Target, the Xre-family antitoxin component of a Fusobacterium toxin-antitoxin system (possibly one domain of it): MINTELLKQKIDSSGYRFSWIAKQLKLSSYGFRKKLNNDTEFKVSEVSKICKILTINDKERDTIFFCKD

Starting design, an 88-residue minibinder: MKPYSEMTIDELLEEIEKLVKRYDNGEDGMTKDEFMRIFWEIVEAAIDKLLESGEPDKIRDFVDKVSGLLDEPQRAFLAEIVSFQLNN

Modelled complex:
Amino acid sequence: MINTELLKQKIDSSGYRFSWIAKQLKLSSYGFRKKLNNDTEFKVSEVSKICKILTINDKERDTIFFCKD
Amino acid sequence: MKPYSEMTIDELLEEIEKLVKRYDNGEDGMTKDEFMRIFWEIVEAAIDKLLESGEPDKIRDFVDKVSGLLDEPQRAFLAEIVSFQLNN
């Protein structure tokens, strides 16, 4: 379960195209949309990669990807 | 079959028409998830082609033509794709 709103904010502020980010994660754009909407889970490798791409630090990563239930 | 990235805009429109007919007719047991994935891939290829060739003004024409092939839920999905692909 991820914080979709926070991750969308990071994506929107990055200036990167949605499709380009998806490609970097080795996902189709539809596949990336499903993960963004909590329909499927991000793999650890995908979390690591997207945090590097979007300059998300460890605190932000924990807030976005490991949210408190 | 050539990749969508090598197709012209007219060829991509033909692919969408075929996909929609296949899905609407229940051919090959295509699931909603398969339809959505493939539909997004084709629309993305067209938008990317128009952006790369410096023709972003033609994206609206493409979207209008595709909309004519779709029912209401499918048009809502098209709008979502366009929003993600043009990201701002």
């Amino acid at each position: 379960m991820i914080n979709t709103e926070l991750l969308k904010q990071k994506i929107d502020s990055s200036g990167y195209r949605f499709s380009w980010i998806a490609k970097q994660l080795k996902l189709s754009s539809y596949g990336f949309r499903k993960k963004l909407n909590n329909d499927t889970e991000f793999k650890v490798s995908e979390v690591s990669k997207i945090c590097k791409i979007l300059t998300i630090n460890d605190k932000e990563r924990d807030t976005i990807f490991f949210c408190k239930d | 079959m050539k990749p969508y990235s090598e197709m012209t805009i007219d060829e991509l429109l033909e692919e969408i028409e075929k996909l929609v007919k296949r899905y609407d007719n229940g051919e090959d047991g295509m699931t909603k998830d398969e339809f959505m994935r493939i539909f997004w891939e084709i629309v993305e290829a067209a938008i990317d082609k128009l952006l790369e060739s410096g023709e972003p003004d033609k994206i609206r024409d493409f979207v209008d033509k595709v909309s004519g092939l779709l029912d209401e839920p499918q048009r809502a999905f098209l709008a979502e794709i366009v929003s993600f692909q043009l990201n701002n």

The site was largely helical, presenting the target's hydrophobic Phe18, Tyr30 and Leu36 among several serines and the basic Arg17, Arg33 and Lys34. The binder faced it with helices 2 and 4. Every structure and binding outcome described here was computed rather than measured. Residues below belong to the binder unless assigned to the target, and "the reference" means the best design at that point.

## Variant 1: positions 33 and 80

The predicted effect on binding of tryptophan in place of Asp33 and tyrosine in place of Glu80, judged against the starting design, was a large reduction. Asp33 on helix 2 had formed a salt bridge with target Lys34, and Glu80 on helix 4 another with target Arg33. No reliable pose emerged, plausibly because neutral rings could not replace these charge pairs.

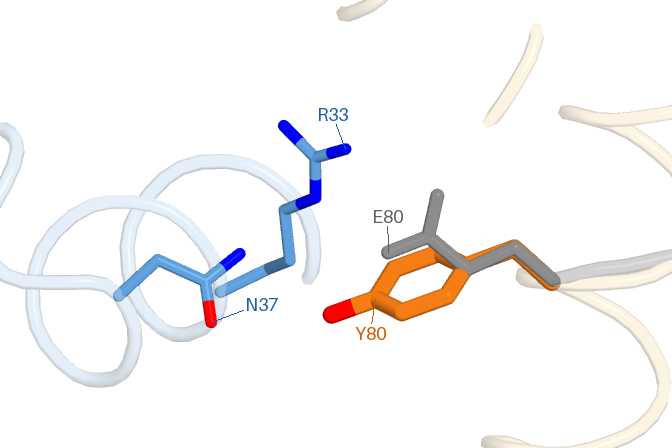
Tyrosine (orange) in place of Glu80 (gray), overlaid on the reference pose, with target Arg33 and Asn37 in blue. The close-ups each come from a single predicted structure, whose polar contacts are dashed; a bond that most other predictions lack is treated as absent in the text.

## Variant 2: positions 51 and 84

Incorporating proline in place of Leu51 and serine in place of Phe84 was predicted to reduce affinity sharply. Leu51 had only grazed target Arg17, whereas Phe84 had rested against target Phe18, Arg33 and Leu36. The variant could not be placed with confidence. Serine probably gave up that packing, and proline may also have distorted helix 2.

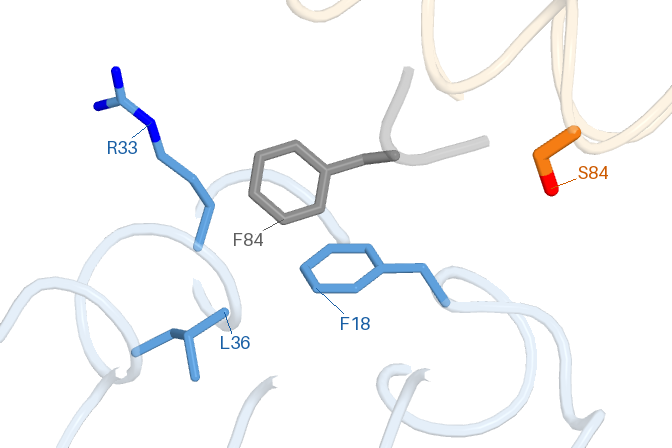
Serine in place of Phe84, overlaid on the reference pose beside target Phe18, Arg33 and Leu36.

## Variant 3: positions 33 and 77

With phenylalanine in place of Asp33 and methionine in place of Phe77, the binder's modelled hold on the target loosened greatly. Both original residues had lain against target Tyr30, and Asp33 had also hydrogen-bonded to it. The new pose was uncertain, but phenylalanine could supply neither that bond nor a charge for target Lys34.

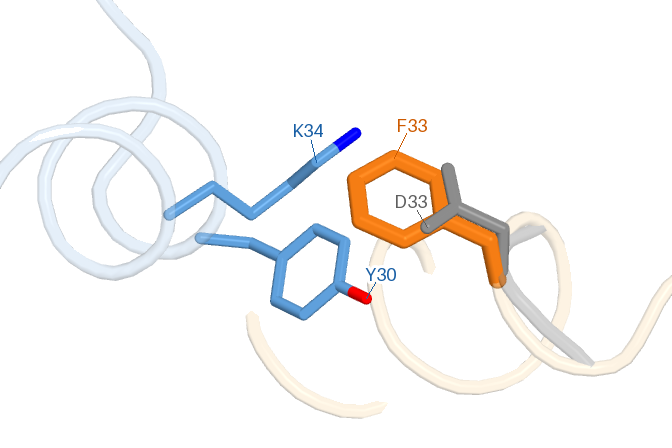
Phenylalanine in place of Asp33, overlaid on the reference pose beside target Tyr30 and Lys34.

## Variant 4: positions 44 and 87

Given histidine in place of Glu44 and valine in place of Asn87, binding was expected to be much diminished. Glu44 on helix 2 had touched target Ser19 and hydrogen-bonded to target Ser29, while Asn87, in a loop, scarcely reached target Asp12. Losing the serine bond was a possible cause, though there was no dependable pose to confirm it.

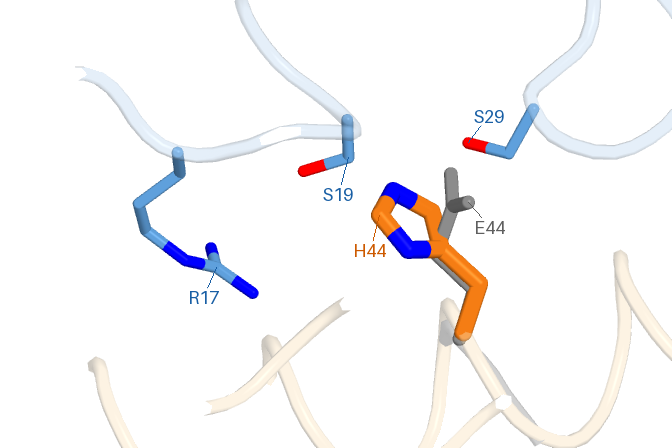
Histidine in place of Glu44, overlaid on the reference pose beside target Arg17, Ser19 and Ser29.

## Variant 5: positions 47 and 80

The computed effect of histidine in place of Ile47 and aspartate in place of Glu80 was a large loss of binding. Ile47 had only brushed target Arg17. Aspartate kept the charge of Glu80 but may have been too short to pair with target Arg33. The pose was unresolved, and the histidine could also have contributed.

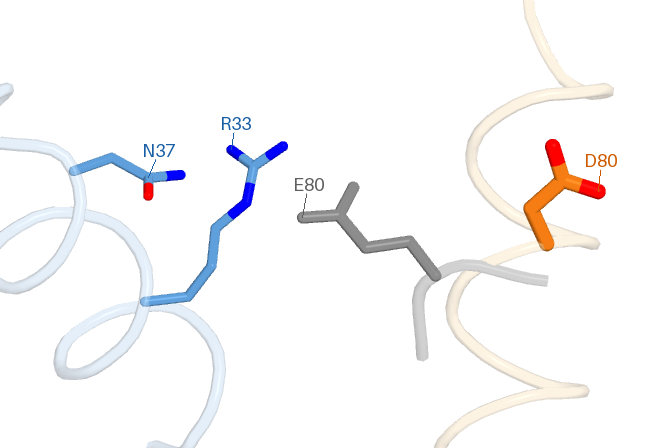
Aspartate in place of Glu80, overlaid on the reference pose beside target Arg33 and Asn37.

## Variant 6: positions 44 and 48

Incorporating tyrosine in place of both Glu44 and Asp48 was predicted to cut affinity steeply. These acids, a helical turn apart, had provided a hydrogen bond to target Ser29 and a salt bridge to target Arg17, respectively. No convincing complex was found, suggesting that bulky neutral rings suited this polar patch poorly.

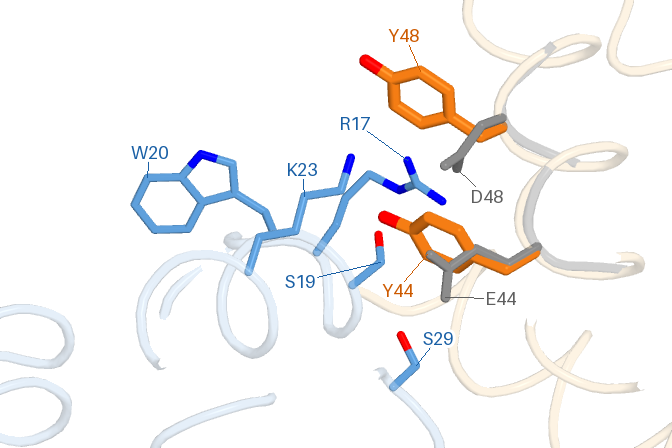
Tyrosines in place of Glu44 and Asp48, overlaid on the reference pose beside target Arg17, Ser19, Trp20, Lys23 and Ser29.

## Variant 7: positions 33 and 36

With tryptophan in place of Asp33 and phenylalanine in place of Met36, the predicted hold became far looser. Both positions had bordered target Tyr30. Larger rings may have crowded it while removing the aspartate's polar bonds, although the variant's placement was too doubtful to show this.

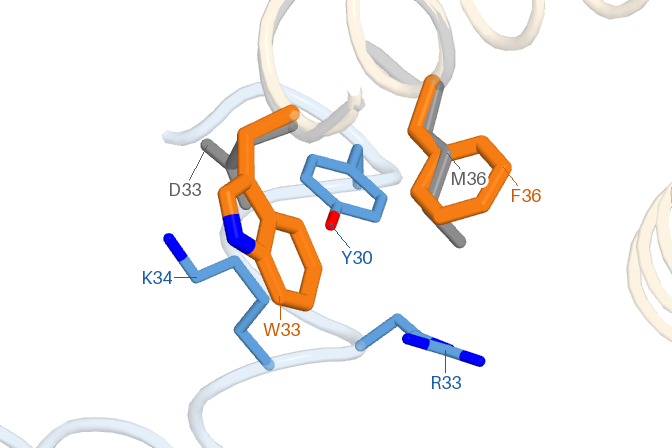
Tryptophan in place of Asp33 and phenylalanine in place of Met36, overlaid on the reference pose beside target Tyr30, Arg33 and Lys34.

## Variant 8: positions 33 and 44

Given methionine in place of Asp33 and aspartate in place of Glu44, much weaker binding was expected. No trustworthy pose resulted. Methionine had no charge to offer target Lys34, and the shorter acid at position 44 may have fallen short of target Ser29.

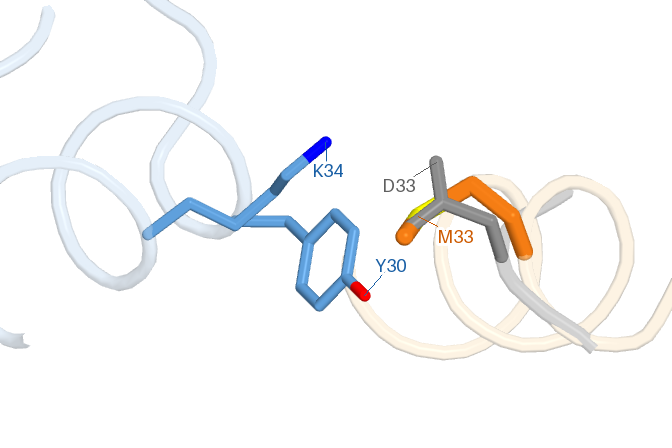
Methionine in place of Asp33, overlaid on the reference pose beside target Tyr30 and Lys34.

## Variant 9: positions 36 and 84

The predicted effect on binding of lysine in place of Met36 and tyrosine in place of Phe84, still judged against the starting design, was an improvement. Lys36 lay against target Tyr30 as methionine had, presumably through its long aliphatic stem. Tyr84 added a hydroxyl while preserving the ring's packing with target Phe18, Arg33 and Leu36. Elsewhere, Asn87 gained a hydrogen bond to target Asp12.

The unchanged partners at the substituted positions did not explain the gain, and neither substitution could be credited alone. Both were carried into the new reference.

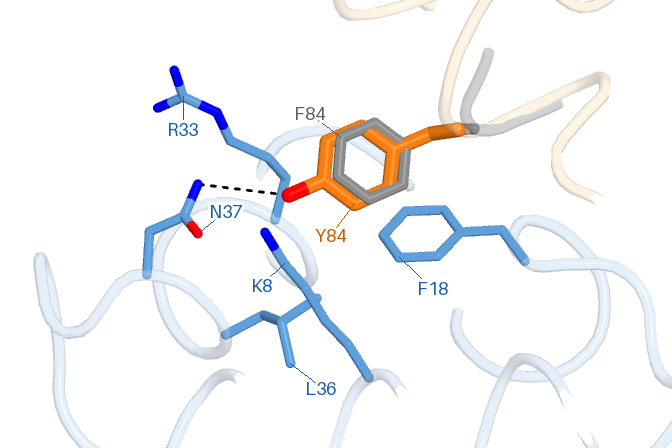
Tyrosine in place of Phe84, with target Lys8, Phe18, Arg33, Leu36 and Asn37.

## Variant 10: positions 33 and 80

Incorporating arginine in place of Asp33 and glutamine in place of Glu80 was predicted to lower affinity drastically. Arginine put a positive charge where an acid had met target Lys34, and glutamine kept glutamate's length without its charge for target Arg33. The lack of a settled pose fitted a need for acids here, beyond polarity alone.

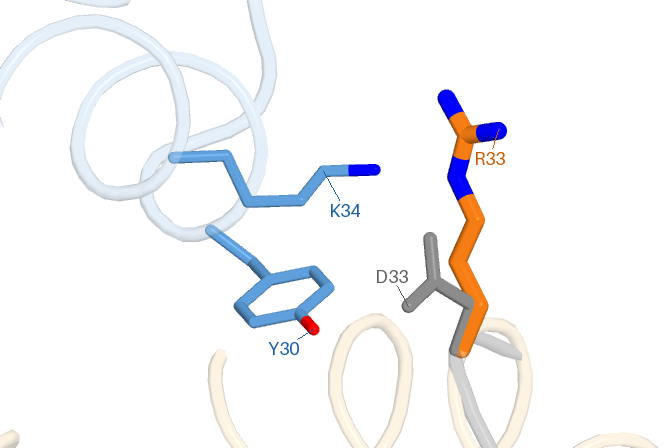
Arginine in place of Asp33, overlaid on the reference pose beside target Tyr30 and Lys34.

## Variant 11: positions 40 and 48

With alanine in place of Trp40 and valine in place of Asp48, the computed hold slackened severely. Trp40 had sat at the centre of the interface, against target Phe18, Ser29, Tyr30 and Arg33. The complex was poorly defined, but alanine would probably leave a cavity, and valine could not form a salt bridge with target Arg17.

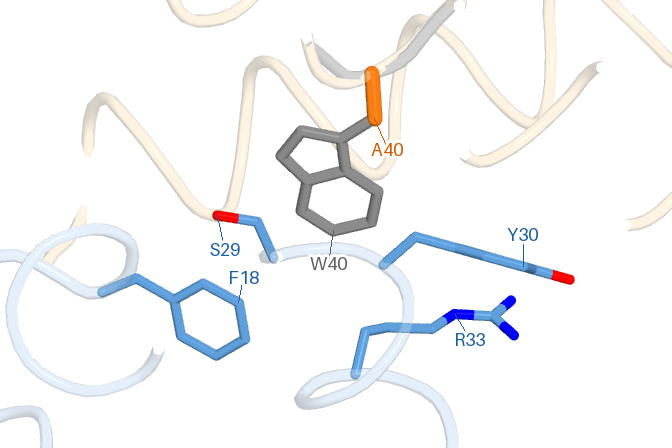
Alanine in place of Trp40, overlaid on the reference pose beside target Phe18, Ser29, Tyr30 and Arg33.

## Variant 12: positions 80 and 87

Given leucine in place of Glu80 and tyrosine in place of Asn87, binding was expected to be greatly diminished. The original side chains had made a salt bridge to target Arg33 and a hydrogen bond to target Asp12, respectively. No credible pose remained, and either loss could have mattered.

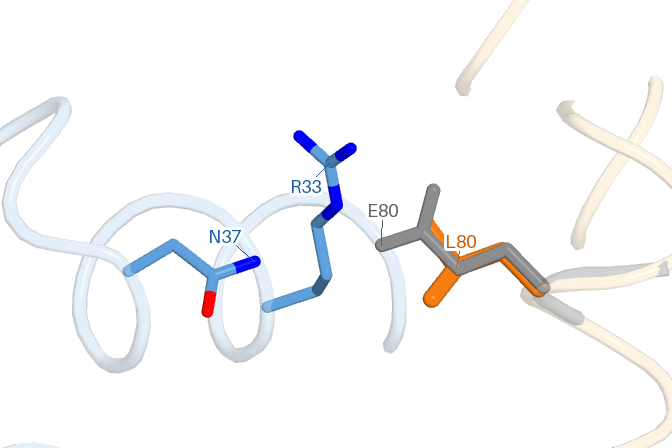
Leucine in place of Glu80, overlaid on the reference pose beside target Arg33 and Asn37.

## Variant 13: positions 40 and 77

The modelled effect of methionine in place of Trp40 and leucine in place of Phe77 was a large drop in binding. The aromatic rings had met target Tyr30 from helices 2 and 4. Their smaller replacements yielded no secure placement, suggesting that hydrophobicity without the rings' breadth was insufficient.

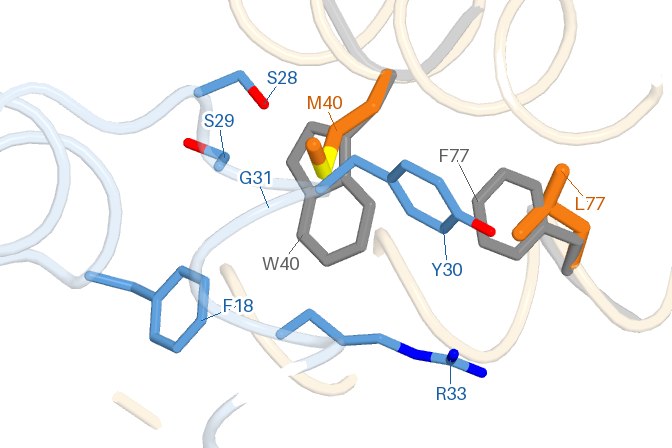
Methionine in place of Trp40 and leucine in place of Phe77, overlaid on the reference pose beside target residues including Phe18, Tyr30 and Arg33.

## Variant 14: positions 37 and 51

Incorporating methionine in place of Arg37 and alanine in place of Leu51 was predicted to reduce affinity heavily. Arg37 had leaned on target Tyr30, and Leu51 had made only glancing contact with target Arg17. The pose became unreliable, and these modest contacts did not explain so large a loss.

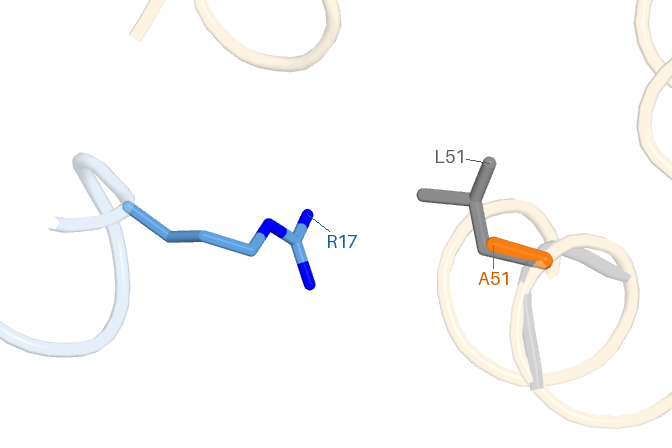
Alanine in place of Leu51, overlaid on the reference pose beside target Arg17.

## Variant 15: positions 37 and 85

With glutamate in place of both Arg37 and Gln85, the predicted hold tightened. Glu37 kept contact with target Tyr30 and also settled against target Ser28, forming a hydrogen bond. On helix 4, Glu85 turned a hydrogen bond with target Arg17 into a salt bridge. The bond from Asn87 to target Asp12 disappeared.

Added negative charge probably suited this basic surface, though the contributions could not be separated. The variant became the reference.

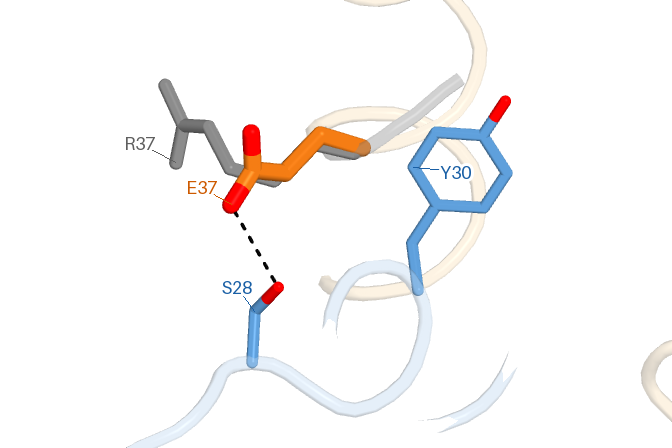
Glutamate in place of Arg37, with target Ser28 and Tyr30.

## Variant 16: positions 40 and 51

Given aspartate in place of Trp40 and alanine in place of Leu51, far poorer binding was expected. No clear pose was obtained. A small acid was unlikely to replace the indole against target Phe18 and Tyr30, however basic the surroundings. Ala51, near target Arg17, had also appeared in variant 14 and may have shared the blame.

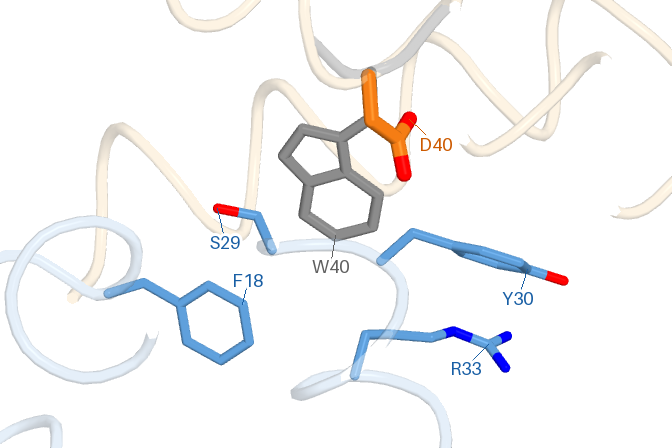
Aspartate in place of Trp40, overlaid on the reference pose beside target Phe18, Ser29, Tyr30 and Arg33.

## Variant 17: positions 37 and 87

The computed effect on binding of aspartate in place of Glu37 and proline in place of Asn87 was an improvement. Asp37 retained the hydrogen bond to target Ser28 and the contact with target Tyr30, but no longer packed against the serine. Pro87 made no persistent contact, where asparagine had skimmed target Asp12.

The contacts did not account for the gain, although a shorter side chain or a stiffer loop might have lowered the cost of ordering the binder. Both substitutions entered the reference.

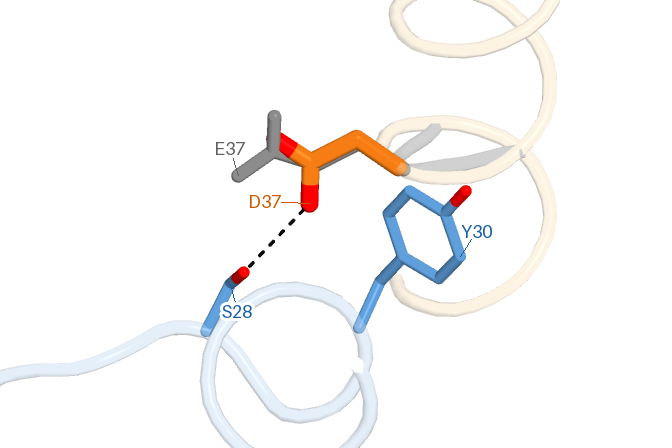
Aspartate in place of Glu37, with target Ser28 and Tyr30.

## Variant 18: positions 34 and 37

Incorporating aspartate in place of Glu34 and glutamate in place of Asp37 was predicted to leave affinity about the same. Position 34 had no lasting target contact with either residue. Glu37 regained its packing against target Ser28 and kept the hydrogen bond, so either acid appeared serviceable. The reference was retained.

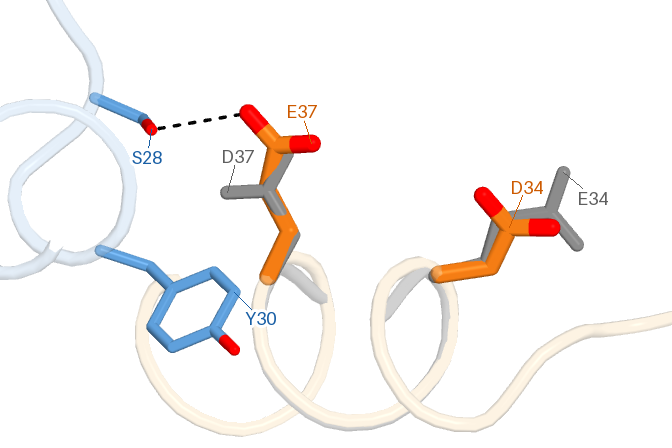
Glutamate in place of Asp37 and aspartate in place of Glu34, with target Ser28 and Tyr30.

## Variant 19: positions 37 and 80

With leucine in place of Asp37 and methionine in place of Glu80, the modelled hold loosened. Leu37 still touched target Tyr30 but lost the hydrogen bond to target Ser28. Met80 lay along target Arg33 without a salt bridge. Nonpolar contact apparently did not repay the lost polar bonds, and neither substitution was kept.

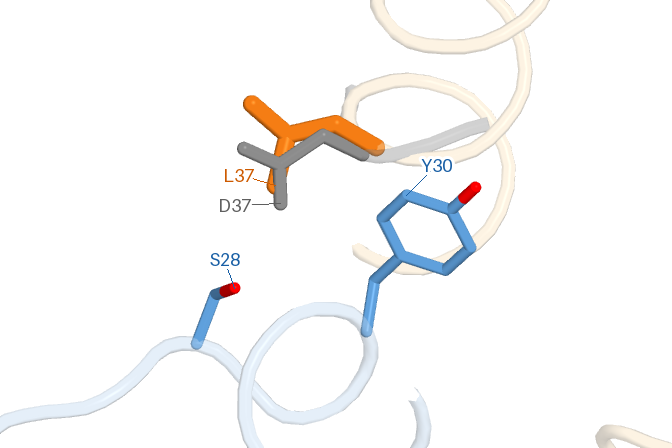
Leucine in place of Asp37, with target Ser28 and Tyr30.

## The resulting design

The best design was variant 17, which carried Lys36, Asp37, Tyr84, Glu85 and Pro87 and was predicted to bind far better than the starting design, with a confidently modelled interface.

Its sequence: MKPYSEMTIDELLEEIEKLVKRYDNGEDGMTKDEFKDIFWEIVEAAIDKLLESGEPDKIRDFVDKVSGLLDEPQRAFLAEIVSYELPN

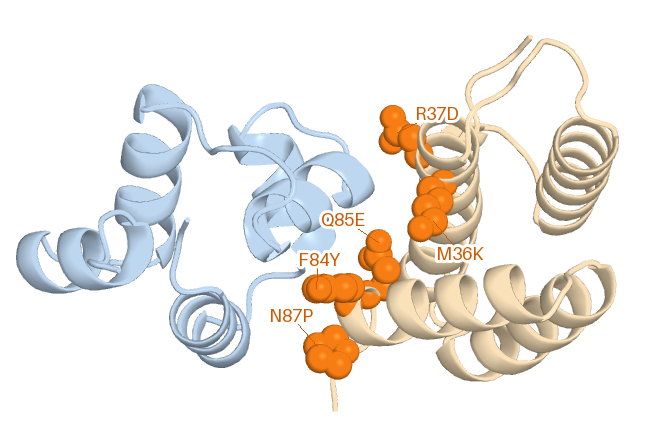
The whole final complex, with the target in pale blue, the binder in pale orange and the side chains that differ from the start as orange spheres.

## What the target wants from a binder

The predictions favored an aromatic centre surrounded by acids. Trp40 and Phe77 met target Tyr30, while Trp40 and a ring at position 84, tyrosine in the best design, covered target Phe18 and Arg33. Around them, Asp33 paired with target Lys34, Glu80 with target Arg33, and Asp48 and Glu85 with target Arg17. Glu44 hydrogen-bonded to target Ser29, and either acid at position 37 to target Ser28. Position 36 accommodated a long, flexible side chain, and position 87 needed no target contact.

The predictions disfavored variants that removed the central rings, neutralized or reversed the interface acids, shortened Glu44 or Glu80, or put proline or alanine in place of Leu51. Because substitutions always came in pairs, each single-position preference remained an inference.